The target was a ubiquitin-like domain-containing protein from Halobacteria.

Target sequence (residues cited without a prefix): MSADDNRITLTIVSSSGDLEDEFPVKQKIQALKTSVMGRLNIDPDESEEYQLVYDGDPLASGKTLEELDIPDGAELVLEPEPEVI

Starting antibody Fv (heavy chain H: and light chain L:, each numbered sequentially): VH: EVKLEESGGGLVQPGGSMKLSCATSGFDFSNYEMDWVRQSPEKGLEWVAEISIKKYKYATYYAESVKGRFTISRDDSKRRVYLQMNTLRAEDTGIYYCTGHKSADQAFAYWGQGTLVTVSA VL: DVVMTQTPLSLPVSLGNQASISCRSSQSLEVPAGVSFLHWYLQKPGQSPKLLIYKGSNRASGVPDRFSGSGSGTDFTLKISRVEAEDLGVYFCSQGMYSPTTFGSGTKLEIK

Predicted starting complex, target first:
Amino acid sequence: MSADDNRITLTIVSSSGDLEDEFPVKQKIQALKTSVMGRLNIDPDESEEYQLVYDGDPLASGKTLEELDIPDGAELVLEPEPEVI
Amino acid sequence: EVKLEESGGGLVQPGGSMKLSCATSGFDFSNYEMDWVRQSPEKGLEWVAEISIKKYKYATYYAESVKGRFTISRDDSKRRVYLQMNTLRAEDTGIYYCTGHKSADQAFAYWGQGTLVTVSA
Amino acid sequence: DVVMTQTPLSLPVSLGNQASISCRSSQSLEVPAGVSFLHWYLQKPGQSPKLLIYKGSNRASGVPDRFSGSGSGTDFTLKISRVEAEDLGVYFCSQGMYSPTTFGSGTKLEIK
């Protein structure tokens, strides 16, 4: 284990199921989203059709958990992108 | 046809300022995260800054080496990206590319031809 | 930051022969879904970089099928099955999984 490999525990909730696991704080949200979609048996090629949300705010795919100040134990929602009219 | 065209580079003294501009056309600009990447013989390709899209409130991100000195911005109505560079240092010398990506693939899909910035006394 | 190490730094090759370029990362670039956030770019002489391969093995639009990407985890390879004169330039790998985005130092492909 490296001192540089900081991880936090997240709960990911979705209509396709829930999961709880540890995630690296320096990993980009896009990589986290792709990872959880695969774990939930959602085709990772559909990643542009889904978003991760924390406390009502969609998370920028290029940011990390650390940059967004996501706390250990946080609940994220994996949901379809809303349709814009 | 996709086009990205950088401008505003040139020679500047250490401590000086310069503003780069990138004009774009031919792609769905408002849905692309936009970046500046620079290239020098000493450090190769180096990511500099990114500005996100309206959905993410145009959040900005910077390489540690430029944080506090550079400001990235965009104008979606004009399809332009800008990089304001202040307190320039010799190590900022390089070719600056305007580039961008859709967040799903995190790969830089389109690149401009670059504009040279030379920081020299 | 994630360090990207390319080998070789210079690759002389005869036209029509295969070329193989290695890229290694200091951290795994693969997520449990089997997706790798490893990309390849080609910078031809006097030009800007252009996307060649994204997410390990997917060819960008207009890229000939003689280019293929493979690998997983920390170890990735770009292959050119039959090198043509238009393939000359510097090849860069890059990772898009961790902040900040980082690039390899490049492999210069040159004709013997």

All structures and binding outcomes here came from a structure prediction model, and none was measured experimentally.

Variant 1, H:Y56G/L:G96L, ranked far worse than the starting design, which remained the reference. In CDR-H2, H:Y56 had rested on the target loop of P58, L59 and A60, whereas glycine held no lasting contact. In CDR-L3, L:L96 gained a backbone hydrogen bond to K28. The pose shifted, and H:K55 lost Q51 and P58. Removing the aromatic ring was a plausible cause, although the two mutations could not be separated.

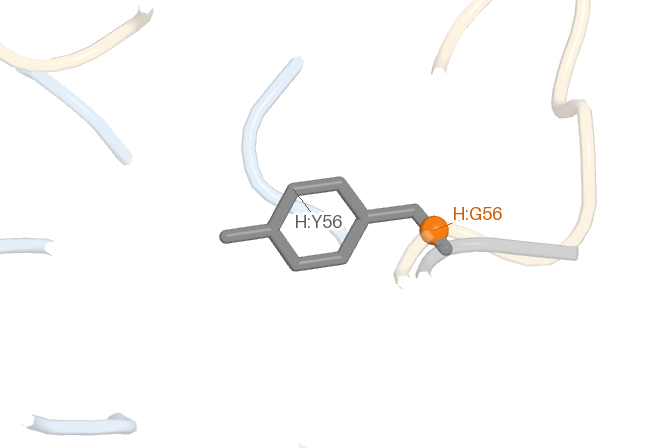
H:Y56G with the old binder laid onto the new pose, old side chain gray and new orange; target residues, blue in close-ups, are too distant to appear. Only one of the repeated predictions is pictured each time, with dashes for its possible hydrogen bonds; the discussion ignores those that don't recur across predictions.

Variant 2, L:F37Y, left computed binding about the same and was not kept. The CDR-L1 phenylalanine lay against Q30, A31 and T34 on a target helix. Tyrosine preserved the packing on Q30 and A31 and met T34 through a hydrogen bond instead, an exchange that brought no evident benefit.

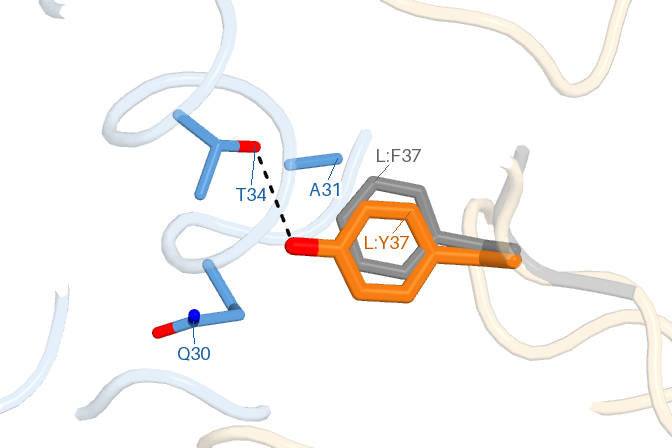
L:F37Y beside target residues Q30, A31 and T34.

Computed binding went up with variant 3, H:A104G/L:S99G, which became the reference. In CDR-H3, H:G104 gave up the alanine's contact with E48 and only grazed Q30, S61 and G62. In CDR-L3, L:G99 lost the serine's hydrogen bond to E67 but kept the backbone pairing with K26. Nearby, L:Y98 reached P24, while H:Q106 left Q30 and L:M97 left Q27. Glycine may have let the loops settle more comfortably, but the contacts did not clearly explain the gain, and neither mutation could be credited alone.

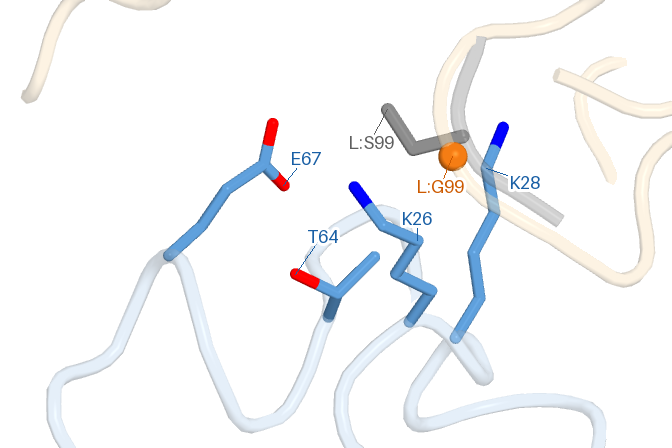
L:S99G with target residues K26, K28, T64 and E67.

Variant 4, L:T101F, ranked worse than this new reference. The CDR-L3 threonine had hydrogen bonded to K28, and phenylalanine merely leaned against it. New contacts from H:Q106 to Q30 and from L:M97 to A31 did not compensate. The lysine's charged tip probably favored a polar partner over a bulky ring.

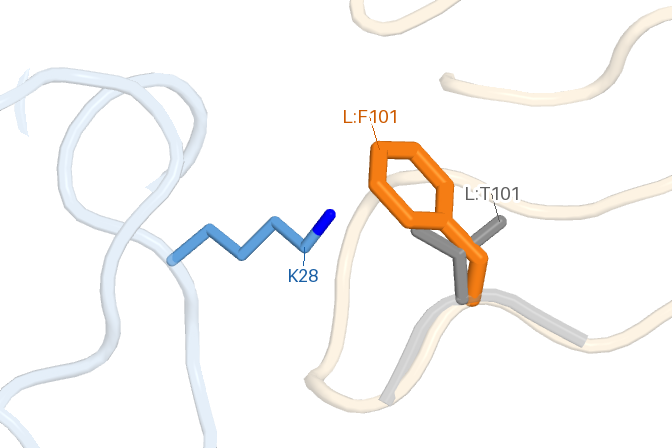
L:T101F next to target residue K28.

With L:G99D, variant 5, computed binding fell steeply. The backbone hydrogen bond to K26 disappeared, and the new carboxylate sat close to the similarly negative E67. L:Y98 also lost P24, and H:Q106 lost the hydrogen bond it made to K28 in the reference. Charge repulsion likely disturbed the alignment of CDR-L3 along the target loop.

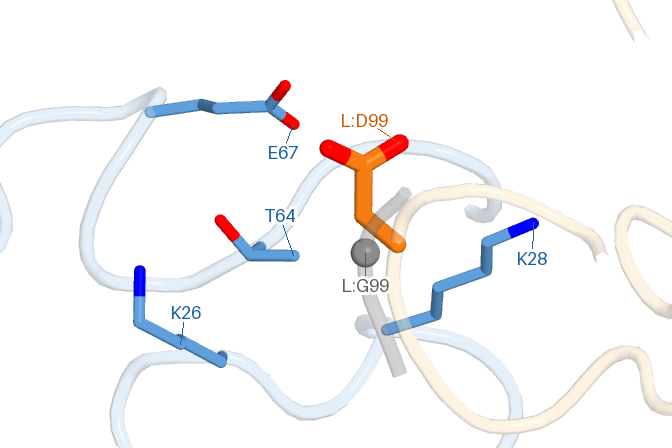
L:G99D among target residues K26, K28, T64 and E67.

Variant 6 repeated L:F37Y, now on the variant 3 background, and ranked worse. As before, the ring stayed on Q30 and A31, while a hydrogen bond replaced the packing on T34. These contacts did not explain why the outcome differed, but in neither background did the added hydroxyl help.

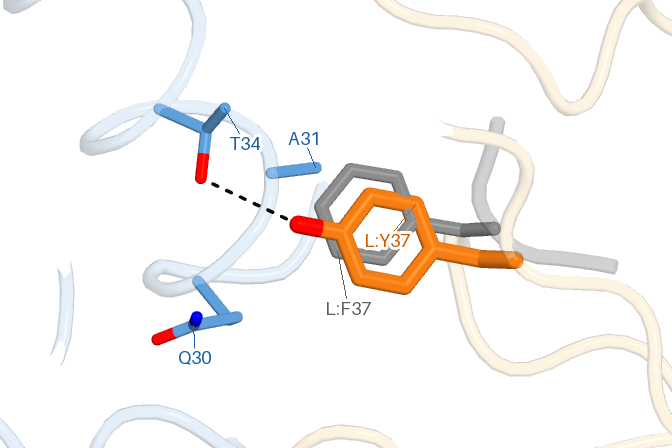
L:F37Y facing target residues Q30, A31 and T34.

L:V31G, variant 7, ranked far worse. The CDR-L1 valine had covered A31, T34 and S35 on the target helix. Glycine made no persistent contact, and nearby L:A33 came away from P44. As a single mutation, this suggested that the valine supplied important packing and perhaps also held its loop in shape.

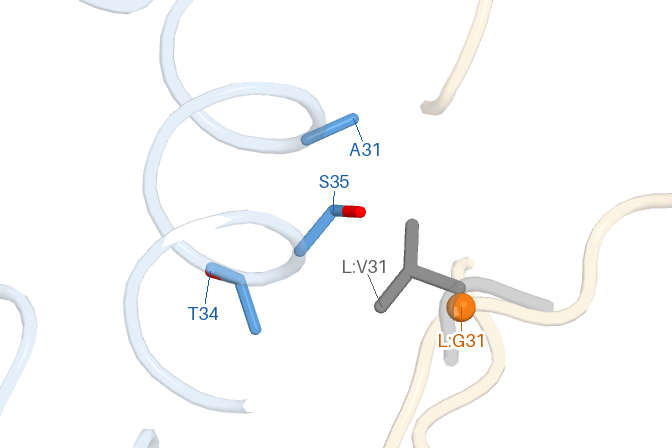
L:V31G with target residues A31, T34 and S35.

Variant 8, H:Q106D, ranked level with the reference and was set aside. This CDR-H3 position exchanged its hydrogen bond to K28 for packing and a salt bridge with the same lysine, and L:M97 picked up A31. The cost of stripping water from the carboxylate may have cancelled the attraction between the charges.

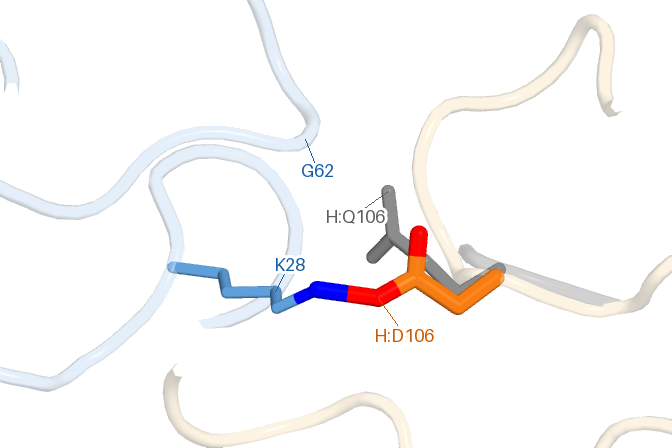
H:Q106D near target residues K28 and G62.

Computed binding went down in variant 9, H:K57T/L:G99S. The CDR-H2 lysine had only brushed D57, and threonine had no stable contact. Serine regained its hydrogen bond to E67 and kept the backbone pairing with K26, while L:V35 reached P44 and L:M97 reached Q27. Added contacts thus did not guarantee a better rank. The result fitted a preference for glycine at L:99, though H:K57T may have contributed.

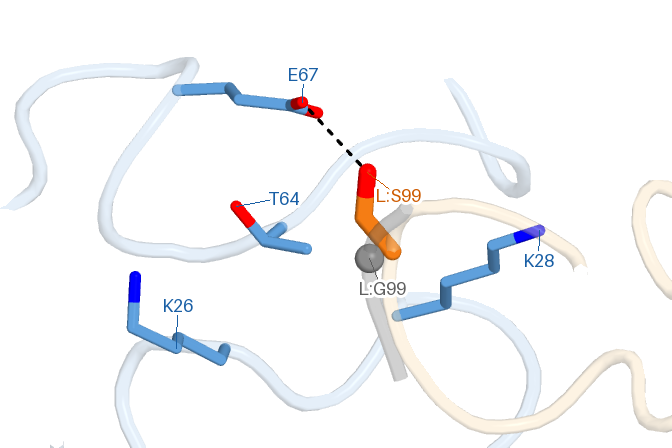
L:G99S alongside target residues K26, K28, T64 and E67.

Variant 10, H:G104Y, made no appreciable difference to the ranking, and glycine was retained. Where glycine had skimmed Q30, S61 and G62, tyrosine lay against E48 and hydrogen bonded to it. The position evidently had room for a large side chain, but engaging E48 seemed to be worth little.

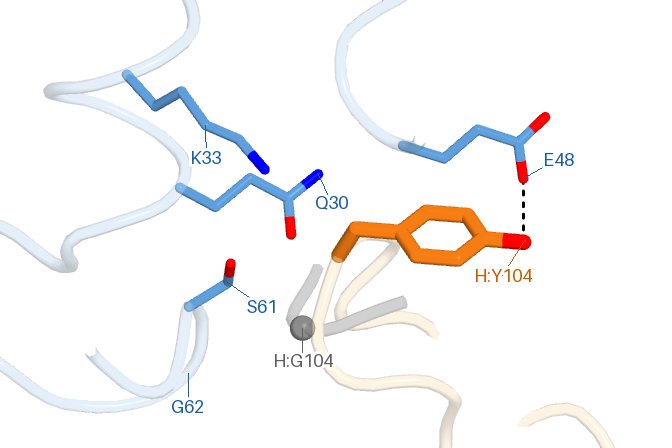
H:G104Y with target residues Q30, K33, E48, S61 and G62.

H:Y56E lowered computed binding in variant 11. Of the P58, L59 and A60 surface under the tyrosine, glutamate touched only A60. As in variant 1, H:K55 lost its hydrogen bond to Q51 and its contact with P58. Both replacements suggested that the broad ring suited this nonpolar loop and helped position the neighboring lysine.

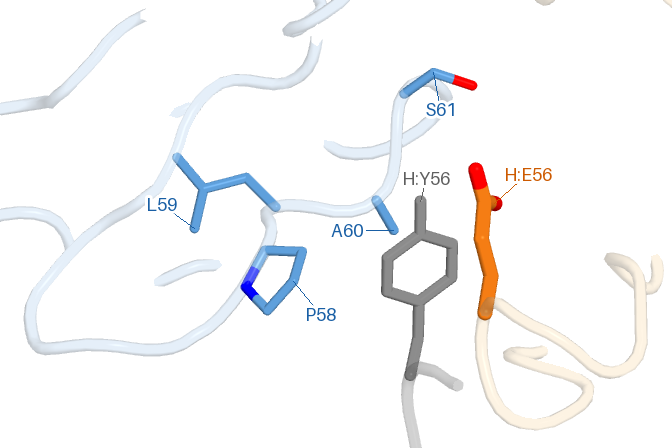
H:Y56E beside target residues P58, L59, A60 and S61.

Variant 12, H:S103Y/L:G99L, ranked far worse. In CDR-H3, tyrosine rested on E48 as serine had. L:L99 kept the backbone bond to K26 and added contacts with K28 and T64, but the salt bridge from H:E50 to K63 broke and H:K55 left P58. The extra bulk may have pushed other parts of the interface apart, with each mutation's share unresolved.

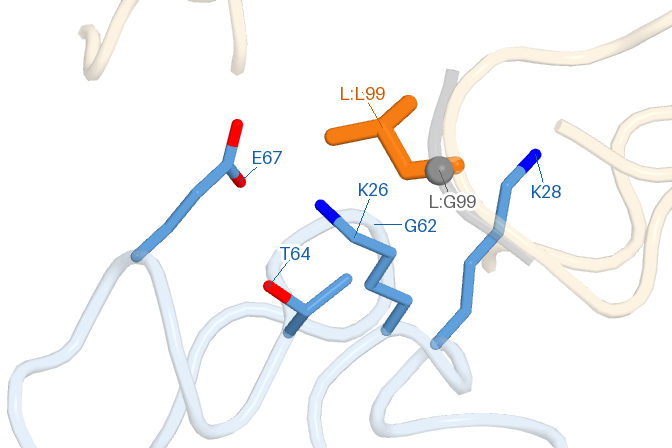
L:G99L among target residues K26, K28, G62, T64 and E67.

Computed binding dropped with variant 13, L:M97L. The backbone hydrogen bond between this CDR-L3 position and K28 survived, and leucine added a contact with A31, so the contacts offered no explanation. Possibly the branched side chain fitted less easily than the flexible methionine.

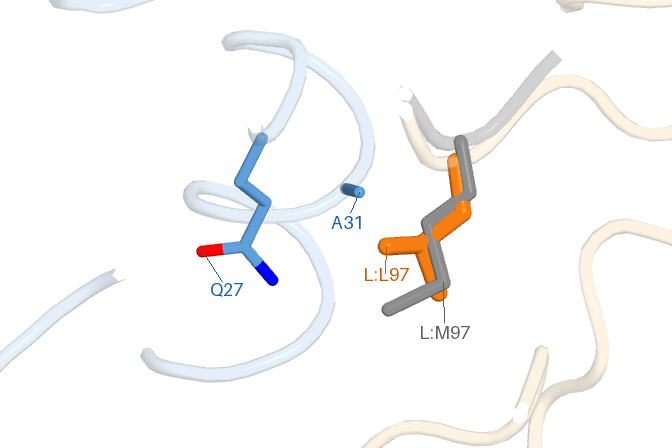
L:M97L near target residues Q27 and A31.

The ranking held steady for variant 14, H:D105T, so variant 3 was still the reference. Aspartate and threonine at this CDR-H3 position both made only glancing contact with Q30, consistent with a side chain that contributed little to the interface.

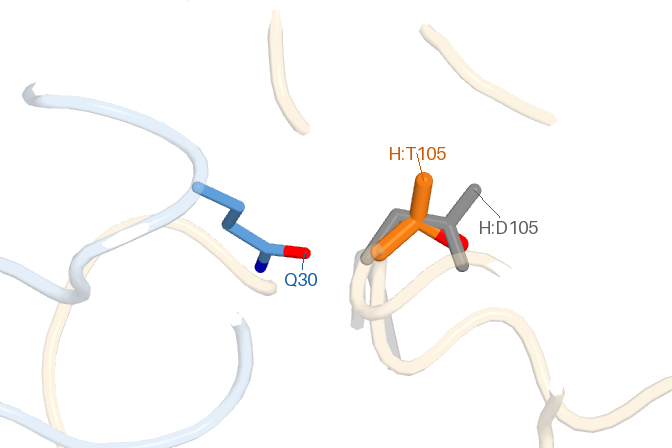
H:D105T with target residue Q30.

Variant 15, L:G96E, ranked better and became the reference. Glycine had scarcely reached K28, whereas glutamate formed a salt bridge with it and a backbone hydrogen bond to Q30. The gain came even though H:Q106 lost its bond to K28 and H:D105 ended up near the like-charged E48. Since the salt bridge in variant 8 had been neutral, placement probably mattered: this one came from a previously almost idle position that now also engaged Q30.

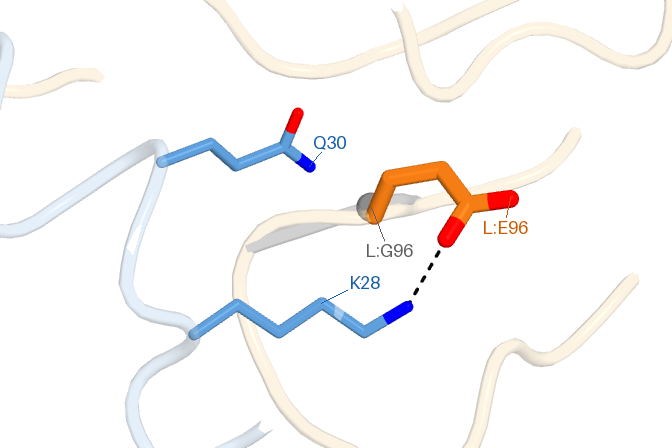
L:G96E next to target residues K28 and Q30.

In variant 16, L:V31W/L:E96D, computed binding went down sharply. Tryptophan kept S35 but traded the valine's contacts with A31 and T34 for F23 and Q27. Aspartate still touched K28, but lost both the salt bridge and the bond to Q30. The ring may have been too large for the valine's place on the helix, the acid too short, or both.

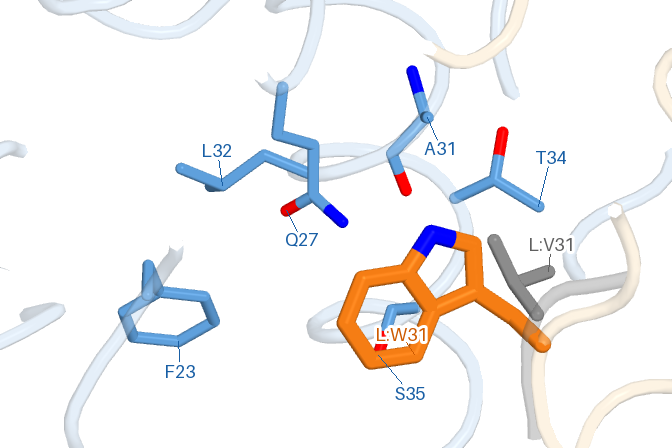
L:V31W with target residues F23, Q27, A31, L32, T34 and S35.

Variant 17, H:S52L, raised computed binding over variant 15 and was kept. The CDR-H2 serine had made only marginal contact with A60, while leucine settled against K63. It probably covered the hydrocarbon stem of that lysine, complementing the salt bridge from H:E50 at the charged tip.

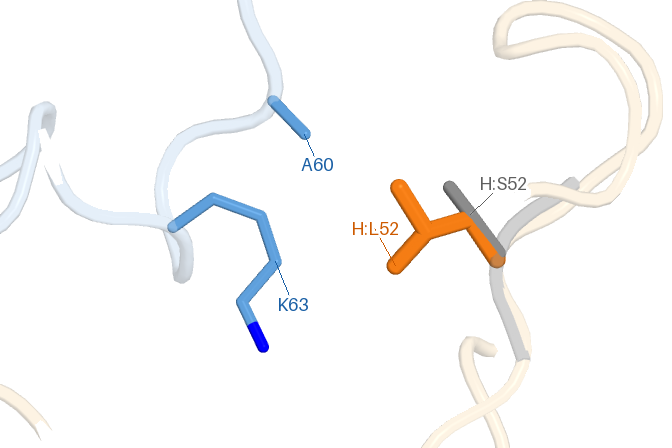
H:S52L beside target residues A60 and K63.

Variant 17 was the best design overall. It carried H:S52L/H:A104G/L:G96E/L:S99G, ranked far better than the start and had a confidently predicted interface.

Final sequence: VH: EVKLEESGGGLVQPGGSMKLSCATSGFDFSNYEMDWVRQSPEKGLEWVAEILIKKYKYATYYAESVKGRFTISRDDSKRRVYLQMNTLRAEDTGIYYCTGHKSGDQAFAYWGQGTLVTVSA VL: DVVMTQTPLSLPVSLGNQASISCRSSQSLEVPAGVSFLHWYLQKPGQSPKLLIYKGSNRASGVPDRFSGSGSGTDFTLKISRVEAEDLGVYFCSQEMYGPTTFGSGTKLEIK

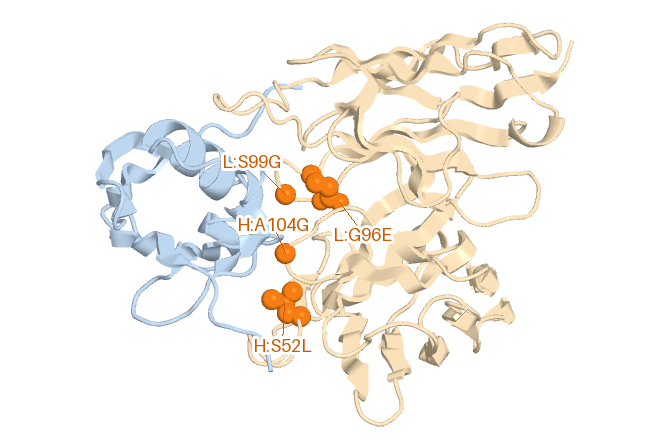
The whole final complex, target pale blue and binder pale orange, with side chains that differ from the start as orange spheres.

Taken together, the predictions favored a binder that gave the target's K28 and K63 well-placed partners. K28 was served by the long acid L:E96, the small polar L:T101 and the backbone of L:M97, where methionine outranked leucine. K63 paired with H:E50 and was flanked by L52 and Y61 of the heavy chain. The helix from Q30 to S35 suited compact, nonpolar L:V31 and the plain ring of L:F37, while the loop from P58 to A60 suited aromatic H:Y56, with H:K55 reaching Q51 and E81. At L:99, the better designs used glycine and kept the backbone bond to K26.

The predictions disfavored an acid at L:99 beside E67, a bulky ring at L:101, and loss of the packing from L:V31 or H:Y56. Tryptophan at L:31, leucine at L:99 and leucine or aspartate at L:96 were also suspect, though each appeared only in a double mutant. Extra polar contacts from L:37, H:104 or H:106 brought no predicted gain.